The binder in this tutorial covers a mostly helical face of the core domain of ClpS, a bacterial adaptor protein. The surface mixes greasy side chains with two neighbouring acidic residues and a pair of aromatic rings. The binder is a nanobody, numbered sequentially along its chain rather than by an antibody scheme. Every structure and binding effect here is computed, not measured.

Target sequence: MNAIGIPELLERSAHQTQGAGRHRVVIHNNDTTSYEDVIMILIAATGCDTQEAVIETWEAHTFGQANVHFADVSECEDVALVISSIGVRTEVLPEWND

Starting binder: QVQLQESGGGLVQAGGSLRLSCAVSGSDFSSMFVGWYRQAPGKQREFVASISRSGREYYRDSVKGRFTISRDNAKNTVYLQMNSLKPEDTAVYYCNAFSLRLGEPPELDDYWGQGTQVTVSS

Predicted starting complex, target first:
Amino acid sequence: MNAIGIPELLERSAHQTQGAGRHRVVIHNNDTTSYEDVIMILIAATGCDTQEAVIETWEAHTFGQANVHFADVSECEDVALVISSIGVRTEVLPEWND
Amino acid sequence: QVQLQESGGGLVQAGGSLRLSCAVSGSDFSSMFVGWYRQAPGKQREFVASISRSGREYYRDSVKGRFTISRDNAKNTVYLQMNSLKPEDTAVYYCNAFSLRLGEPPELDDYWGQGTQVTVSS
């Protein structure tokens, strides 16, 4: 995984002085948003490359869900907001249970 | 096969505007997913904007409200109107098109132009 999270937010959090526990953004399979649109929103929201977005979209389609981003909770919430704006059900969860 | 040719780059003052064009040859333009990436010296290529076949637009957060992507299927061309340019927008801008072939996971066919330089002076 060679993605840089949300590009603009990475610079603001470079020093990570107020880190919450590490979190993940999960997308869920969606019958109403096209495969193409999911790929494009993942690229826009997370900064991942096209191949990674294709794989994550395929994972959500095939297995019901996919992890698409790992960062602190604030960044994950911002990413999730962007992804959900096109109707993709999206959650922010701890990387592991607290 | 699919060939991409960018034009419209150049030197511009901060606050200025440029319009990039990408002509796509290969007759299947309307079926392609098309967009723009950029690469500044010493950095990885990063997403800028894309437009779906149905016309839905996607932008990296730092360019929203300043850049507008559009496509003209009759001319097989994608455009990037860049307004309110900043020095941090300085980069080589690449046109990108891709298609997917069936597979598990789908196989990516990925096409890139040669790039056009955009330089924003402070």

Each design makes swaps in the running best, initially the starting binder, and is compared with it.

Q: In the binder's CDR3, Leu100 rests on the target's Val54 and Glu104 on its Trp58. Is binding gained or reduced with L100F and E104Y?

A: Reduced, and sharply, in the prediction. No reliable pose emerges. Two added rings may overcrowd the loop, but neither can be blamed individually.

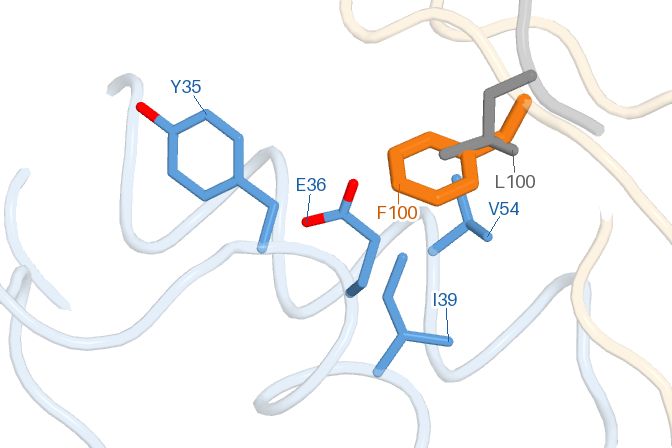
L100F near the target's Tyr35, Glu36, Ile39 and Val54, with the old side chain gray, the new one orange and target residues blue. Here and below, any dashes link polar atoms that lie close in one sampled model; some don't hold up in repeat predictions, and the text doesn't count them.

Q: In CDR2, Arg56 touches the target's Ile86, while Tyr58 hydrogen-bonds to its Asp37 and lies against Asp37, Met40 and Ile41. Do R56Q and Y58R weaken or strengthen binding?

A: They weaken predicted binding greatly, leaving the binder's placement uncertain. Arginine is probably a poor substitute for a ring on this largely greasy patch, and removing Arg56 may add to the cost.

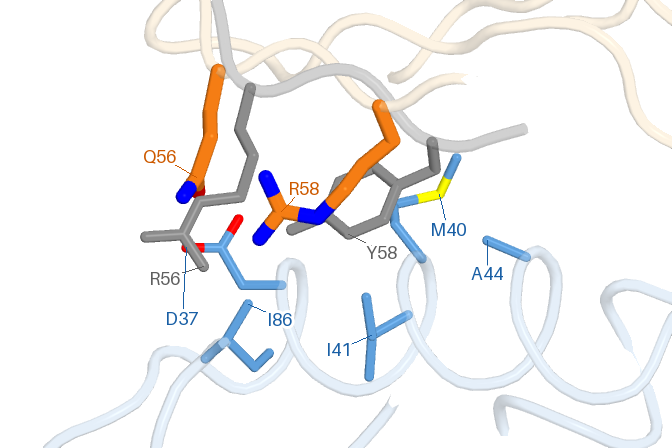
Y58R and R56Q beside the target's Asp37, Met40, Ile41 and Ile86.

Q: If Y58F and E104D went into the binder, changing the ring over the target's Met40 and the acid against its Trp58, would the complex be more or less stable?

A: About equally stable, as modelled, so the running best stays. Phe58 keeps the packing without the hydrogen bond to Asp37, while the binder's Asp104 touches Trp58 and hydrogen-bonds to it. The tyrosine hydroxyl looks dispensable, unless the swaps offset each other.

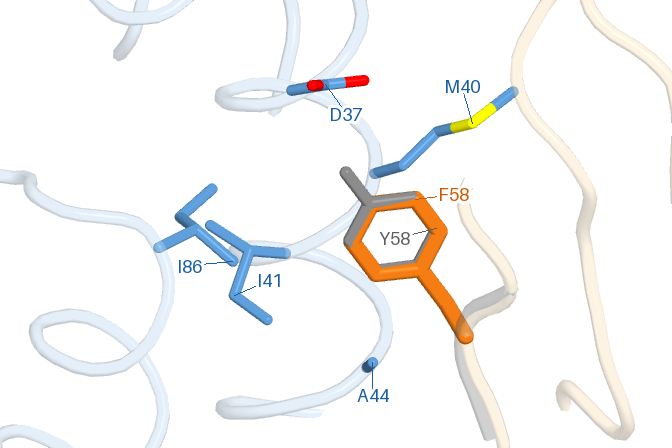
Y58F with the target's Asp37, Met40 and Ile41.

Q: The binder's Arg53 holds the target's Glu36 through a salt bridge and a backbone hydrogen bond, and Tyr58 covers its Asp37, Met40 and Ile41. Would R53Y with Y58M hurt the grip?

A: Yes, binding is expected to weaken. Tyr53 merely leans on Glu36, and Met58 keeps Met40 and Ile41 but leaves Asp37. New hydrogen bonds from the binder's Ser54 to Glu36 and Asp110 to Thr50 apparently cannot repay the lost polar contacts.

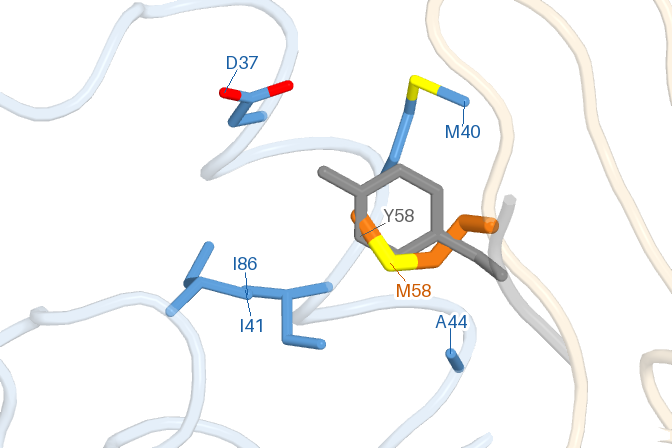
Y58M with the target's Asp37, Met40 and Ile41.

Q: Do R56H and Y58N, replacing the residues on the target's Ile86 and its Asp37, Met40 and Ile41 patch, reduce affinity?

A: Yes, predicted affinity falls steeply, and no trustworthy pose is found. A small polar asparagine probably covers the patch badly, though Arg56 is again lost at the same time.

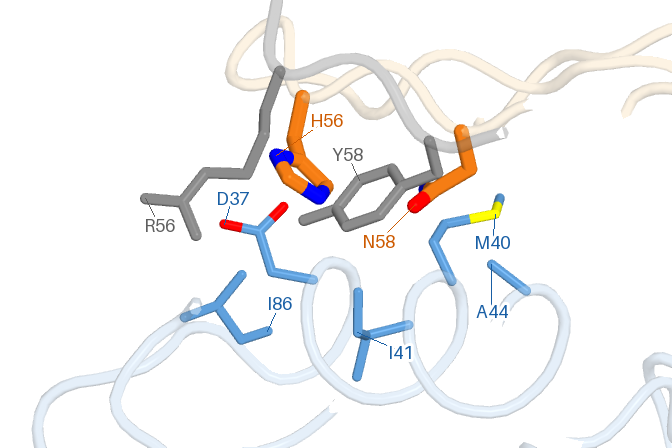
Y58N and R56H near the target's Asp37, Met40, Ile41 and Ile86.

Q: The binder's Tyr58 bonds to the target's Asp37, and Pro105 in CDR3 sits against its Trp58. Is binding gained or reduced with Y58F and P105G?

A: Reduced, by the calculation. Phe58 packs as before, but Gly105 only grazes Trp58. The binder's Glu104 also leaves Trp58, and Pro106 leaves Tyr35. Since Y58F was tolerated earlier, the likelier cause is glycine loosening a loop that proline held in shape.

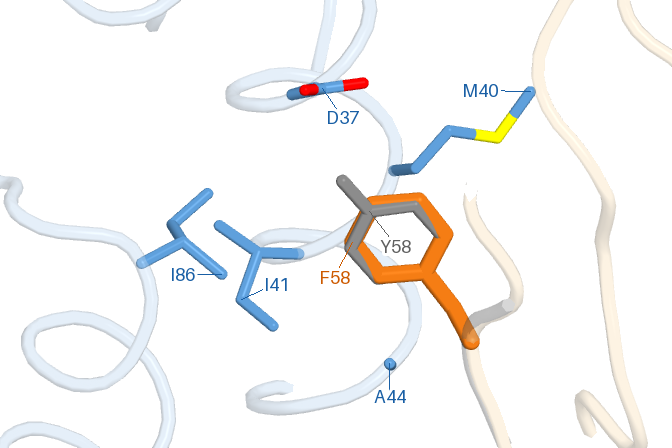
Y58F beside the target's Asp37, Met40 and Ile41.

Q: Phe98 in CDR3 touches the target's Thr50, and Tyr58 lies over its Asp37, Met40 and Ile41. Do Y58F and F98W weaken or strengthen binding?

A: They strengthen predicted binding, and this becomes the running best. Phe58 retains the packing, while Trp98 keeps Thr50 and also reaches the target's Ile39 and Met40. The broader ring plausibly buries more greasy surface, although it is not tested alone.

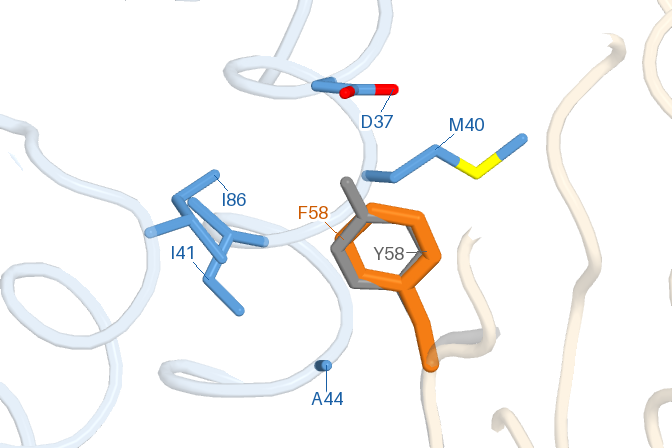
Y58F against the target's Asp37, Met40 and Ile41.

Q: Ser50 in CDR2 just brushes the target's Met40, and Glu104 lies against its Trp58. With S50M and E104M, would the complex be more or less stable?

A: Less stable, in the model. Met50 gains contact with the target's Met40 and Ile43, but Met104 hardly reaches Trp58. The acid's loss may outweigh the added packing, or Met50 may be a tight fit.

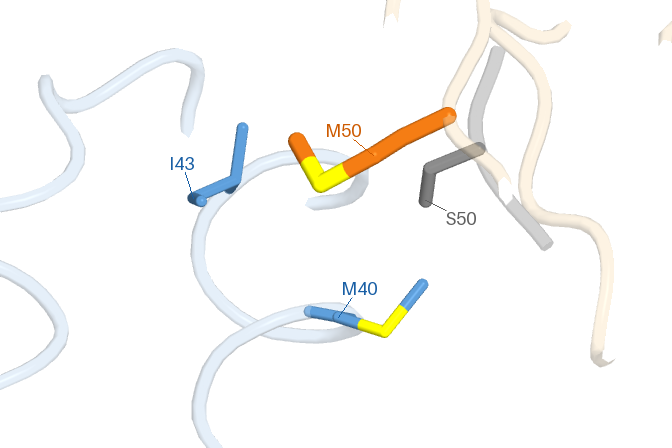
S50M next to the target's Met40 and Ile43.

Q: Tyr59 in CDR2 skims the target's Ala44, and Leu102 in CDR3 has no lasting partner. Would Y59L with L102R hurt the grip?

A: No, it is predicted to improve, and both swaps join the running best. Leu59 still only skims Ala44, and Arg102 finds no stable contact, so the contacts do not explain the gain.

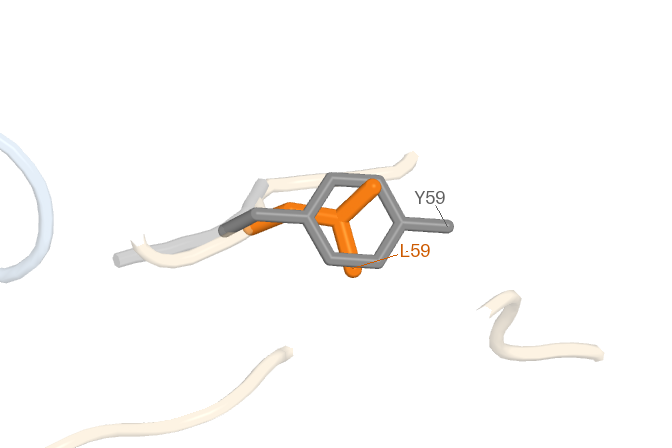
Y59L, with no target residue near enough to be drawn.

Q: In CDR3, Trp98 spans the target's Ile39, Met40 and Thr50, and Leu108 rests on its Thr50 and Gln51. Do W98F and L108F reduce affinity?

A: Yes, computed affinity drops. Phe98 loses Met40, Phe108 keeps the same partners as leucine, and the binder's Glu104 loses the hydrogen bond it now has with Trp58. This fits a preference for tryptophan at 98, though Phe108 may share the blame.

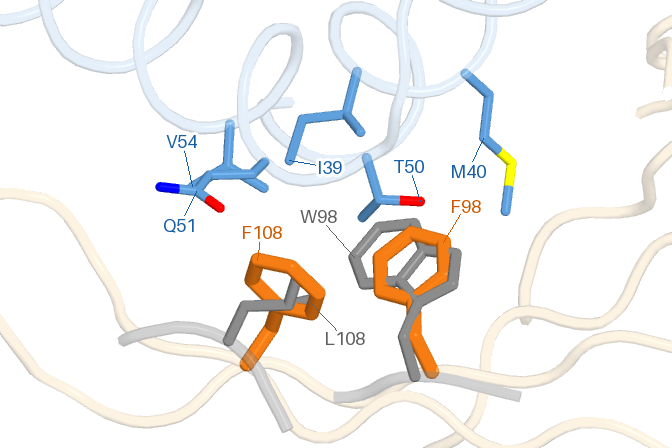
W98F and L108F with the target's Ile39, Met40, Thr50 and Gln51.

Q: In CDR2, Ser52 touches the target's Met40, and Arg56 now forms a salt bridge with its Asp37 besides touching Ile86. Is binding gained or reduced with S52Y and R56E?

A: Heavily reduced, the prediction says. Tyr52 lies against Asp37 and Met40, but Glu56 puts a negative charge beside Asp37, and the binder's Arg53 loses its bridge to Glu36. Repulsion is a likely cause, perhaps worsened by the bulky tyrosine.

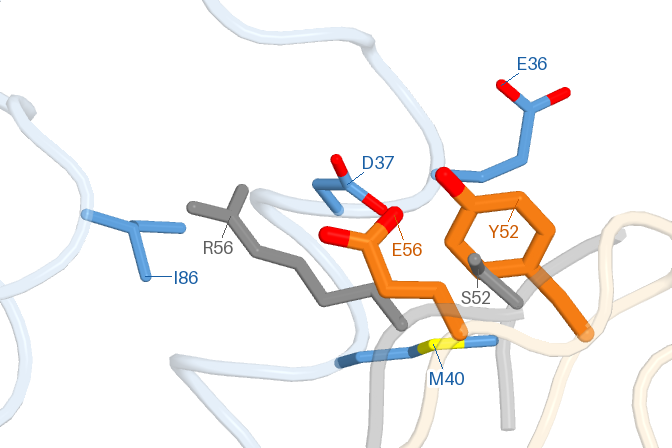
S52Y and R56E near the target's Glu36, Asp37, Met40 and Ile86.

Q: The binder's Glu104 and Pro105 both touch the target's Trp58, the acid also hydrogen-bonding to it. Do E104D and P105G weaken or strengthen binding?

A: They weaken modelled binding severely. The pose moves, and both new residues trade Trp58 for backbone hydrogen bonds with the target's Tyr35, while the binder's Pro106 loses Tyr35 and Val54. Asp104 was tolerated earlier with proline beside it, so suspicion again falls on the flexible glycine.

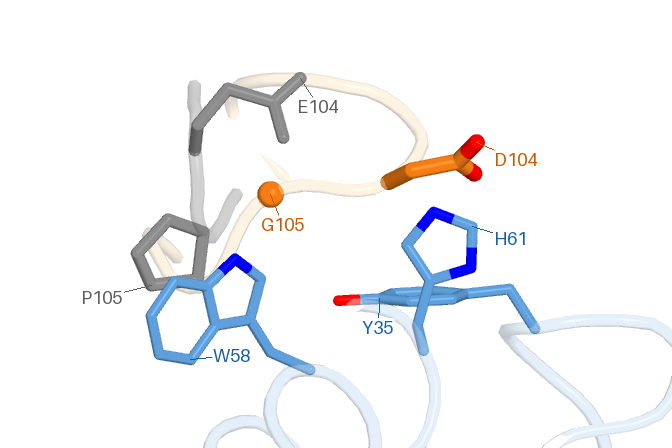
E104D and P105G near the target's Tyr35, Trp58 and His61, with the old binder laid onto the new pose.

Q: Phe33 in CDR1 lies on the target's Glu36 and Met40, and Pro106 in CDR3 nestles among its Tyr35, Val54 and Trp58. With F33W and P106L, would the complex be more or less stable?

A: Far less stable, as predicted, with no convincing pose. Both swaps add bulk at positions already in contact, and leucine gives up proline's rigidity. Either could be responsible.

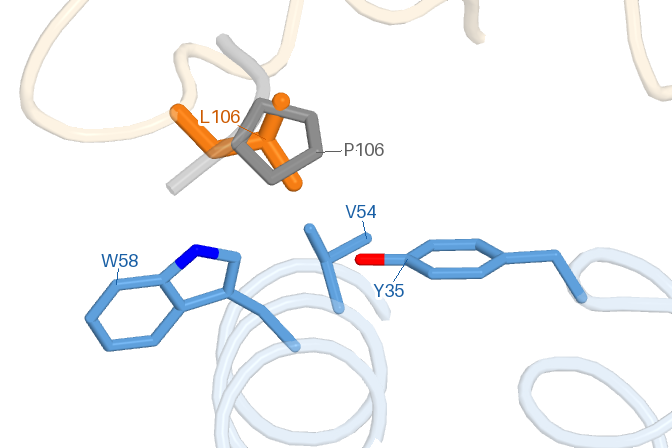
P106L by the target's Tyr35, Val54 and Trp58, with the variant laid onto the earlier design's pose.

Q: The binder's Phe58 covers the target's Asp37, Met40 and Ile41, and Leu59 just reaches its Ala44. Would F58L with L59R hurt the grip?

A: Yes, a weaker hold is expected. The binder repositions, Leu58 keeps only Met40 and Ile41, and Arg59 grazes the target's Ala3. The binder's Arg56 also leaves Ile86. Like methionine, leucine seems to cover this patch less fully than a ring.

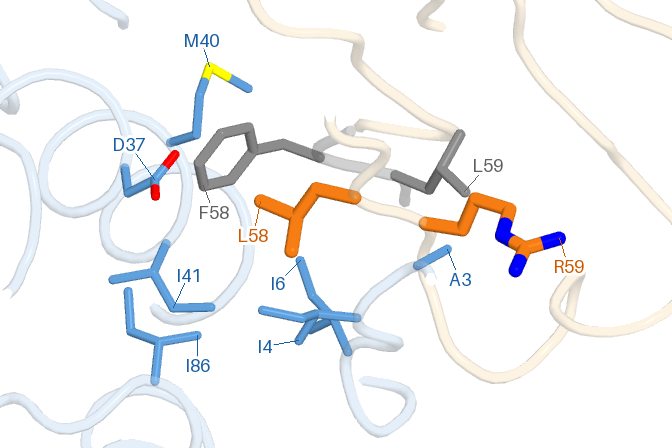
F58L and L59R with the target's Ala3, Asp37, Met40 and Ile41.

Q: The binder's Phe33 rests on the target's Glu36 and Met40, while Ser99 in CDR3 makes no persistent contact. Do F33N and S99P reduce affinity?

A: Yes, predicted affinity plunges, and the binder cannot be placed reliably. Proline could distort the backbone next to the binder's Trp98, or the lost ring could matter; this pair cannot separate the two.

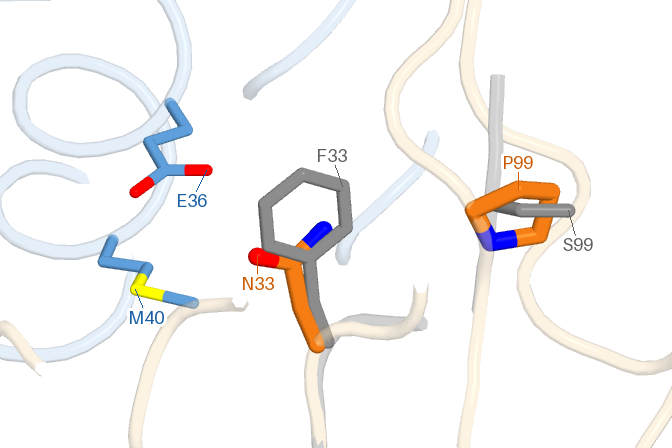
F33N and S99P with the target's Glu36 and Met40, the variant laid onto the earlier design's pose.

Q: In CDR1, Met32 has no regular target partner, and Phe33 touches the target's Glu36 and Met40. Is binding gained or reduced with M32L and F33N?

A: Gained, in the prediction, and both swaps enter the running best. Leu32 stays out of the interface, while Asn33 keeps Met40 and hydrogen-bonds to Glu36. The binder's Trp98 also reaches Glu36, and Pro105 reaches Ile55. An amide plausibly suits the acid better than a ring does, which points to S99P in the previous design, though Leu32 may help here.

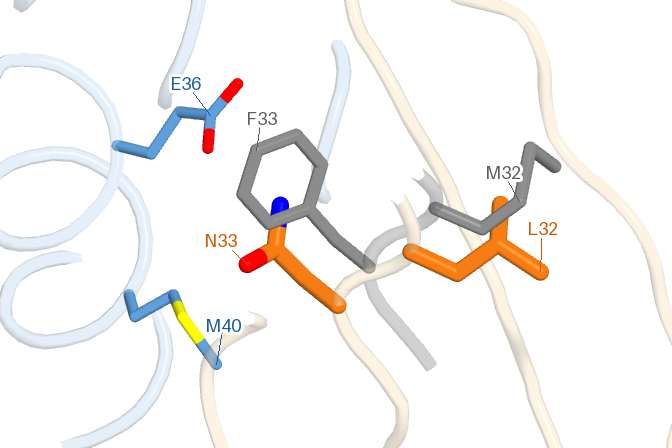
F33N and M32L with the target's Glu36 and Met40.

Q: The binder's Arg56 pairs with the target's Asp37 and touches Ile86, while Pro106 meets its Tyr35, Val54 and Trp58. Do R56S and P106V weaken or strengthen binding?

A: They weaken computed binding. Ser56 offers Asp37 only a hydrogen bond, and Val106 scarcely reaches Tyr35. The binder's hydrogen bonds from Asn33 to Glu36 and Glu104 to Trp58 also disappear. Lost charge pairing and lost packing probably both contribute.

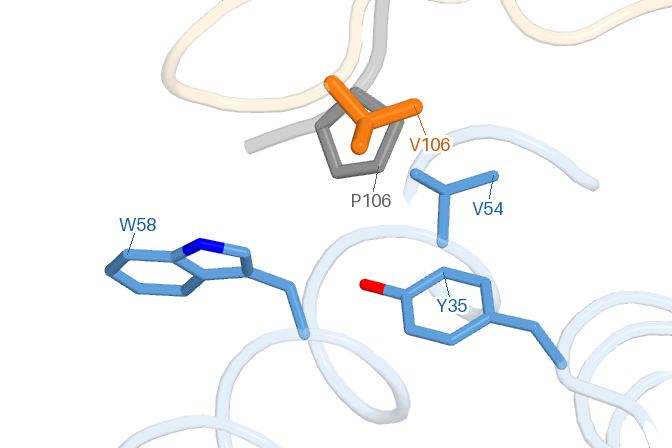
P106V beside the target's Tyr35, Val54 and Trp58.

The best design overall carries M32L, F33N, Y58F, Y59L, F98W and L102R. It is predicted to bind far better than the start, with a confidently modelled interface.

Final binder: QVQLQESGGGLVQAGGSLRLSCAVSGSDFSSLNVGWYRQAPGKQREFVASISRSGREFLRDSVKGRFTISRDNAKNTVYLQMNSLKPEDTAVYYCNAWSLRRGEPPELDDYWGQGTQVTVSS

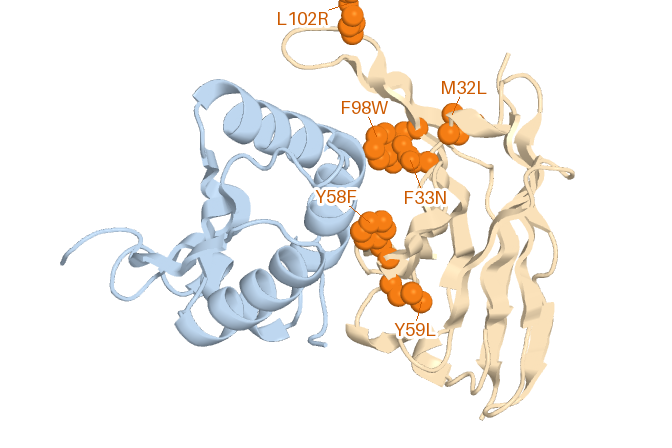
The final complex, with the target pale blue, the binder pale orange and side chains that differ from the start as orange spheres.

Against the target's Glu36 and Asp37, the predictions favor complementary polar groups: arginines at binder positions 53 and 56, and asparagine at 33. Over its Ile39, Met40 and Ile41, they favor aromatic rings, with tryptophan at 98 and phenylalanine or tyrosine at 58. Around its Tyr35, Val54 and Trp58, they favor prolines at 105 and 106, with an acid at 104. The binder's Phe47, Leu100 and Leu108 supply further packing.

The predictions discourage a negative charge beside Asp37, a nonaromatic residue at 58, replacing either proline, and adding proline at 99. Extra bulk is no general remedy, as designs enlarging positions 50, 52, 100 or 108 all fare worse. Because the swaps come in pairs, each of these preferences remains an inference.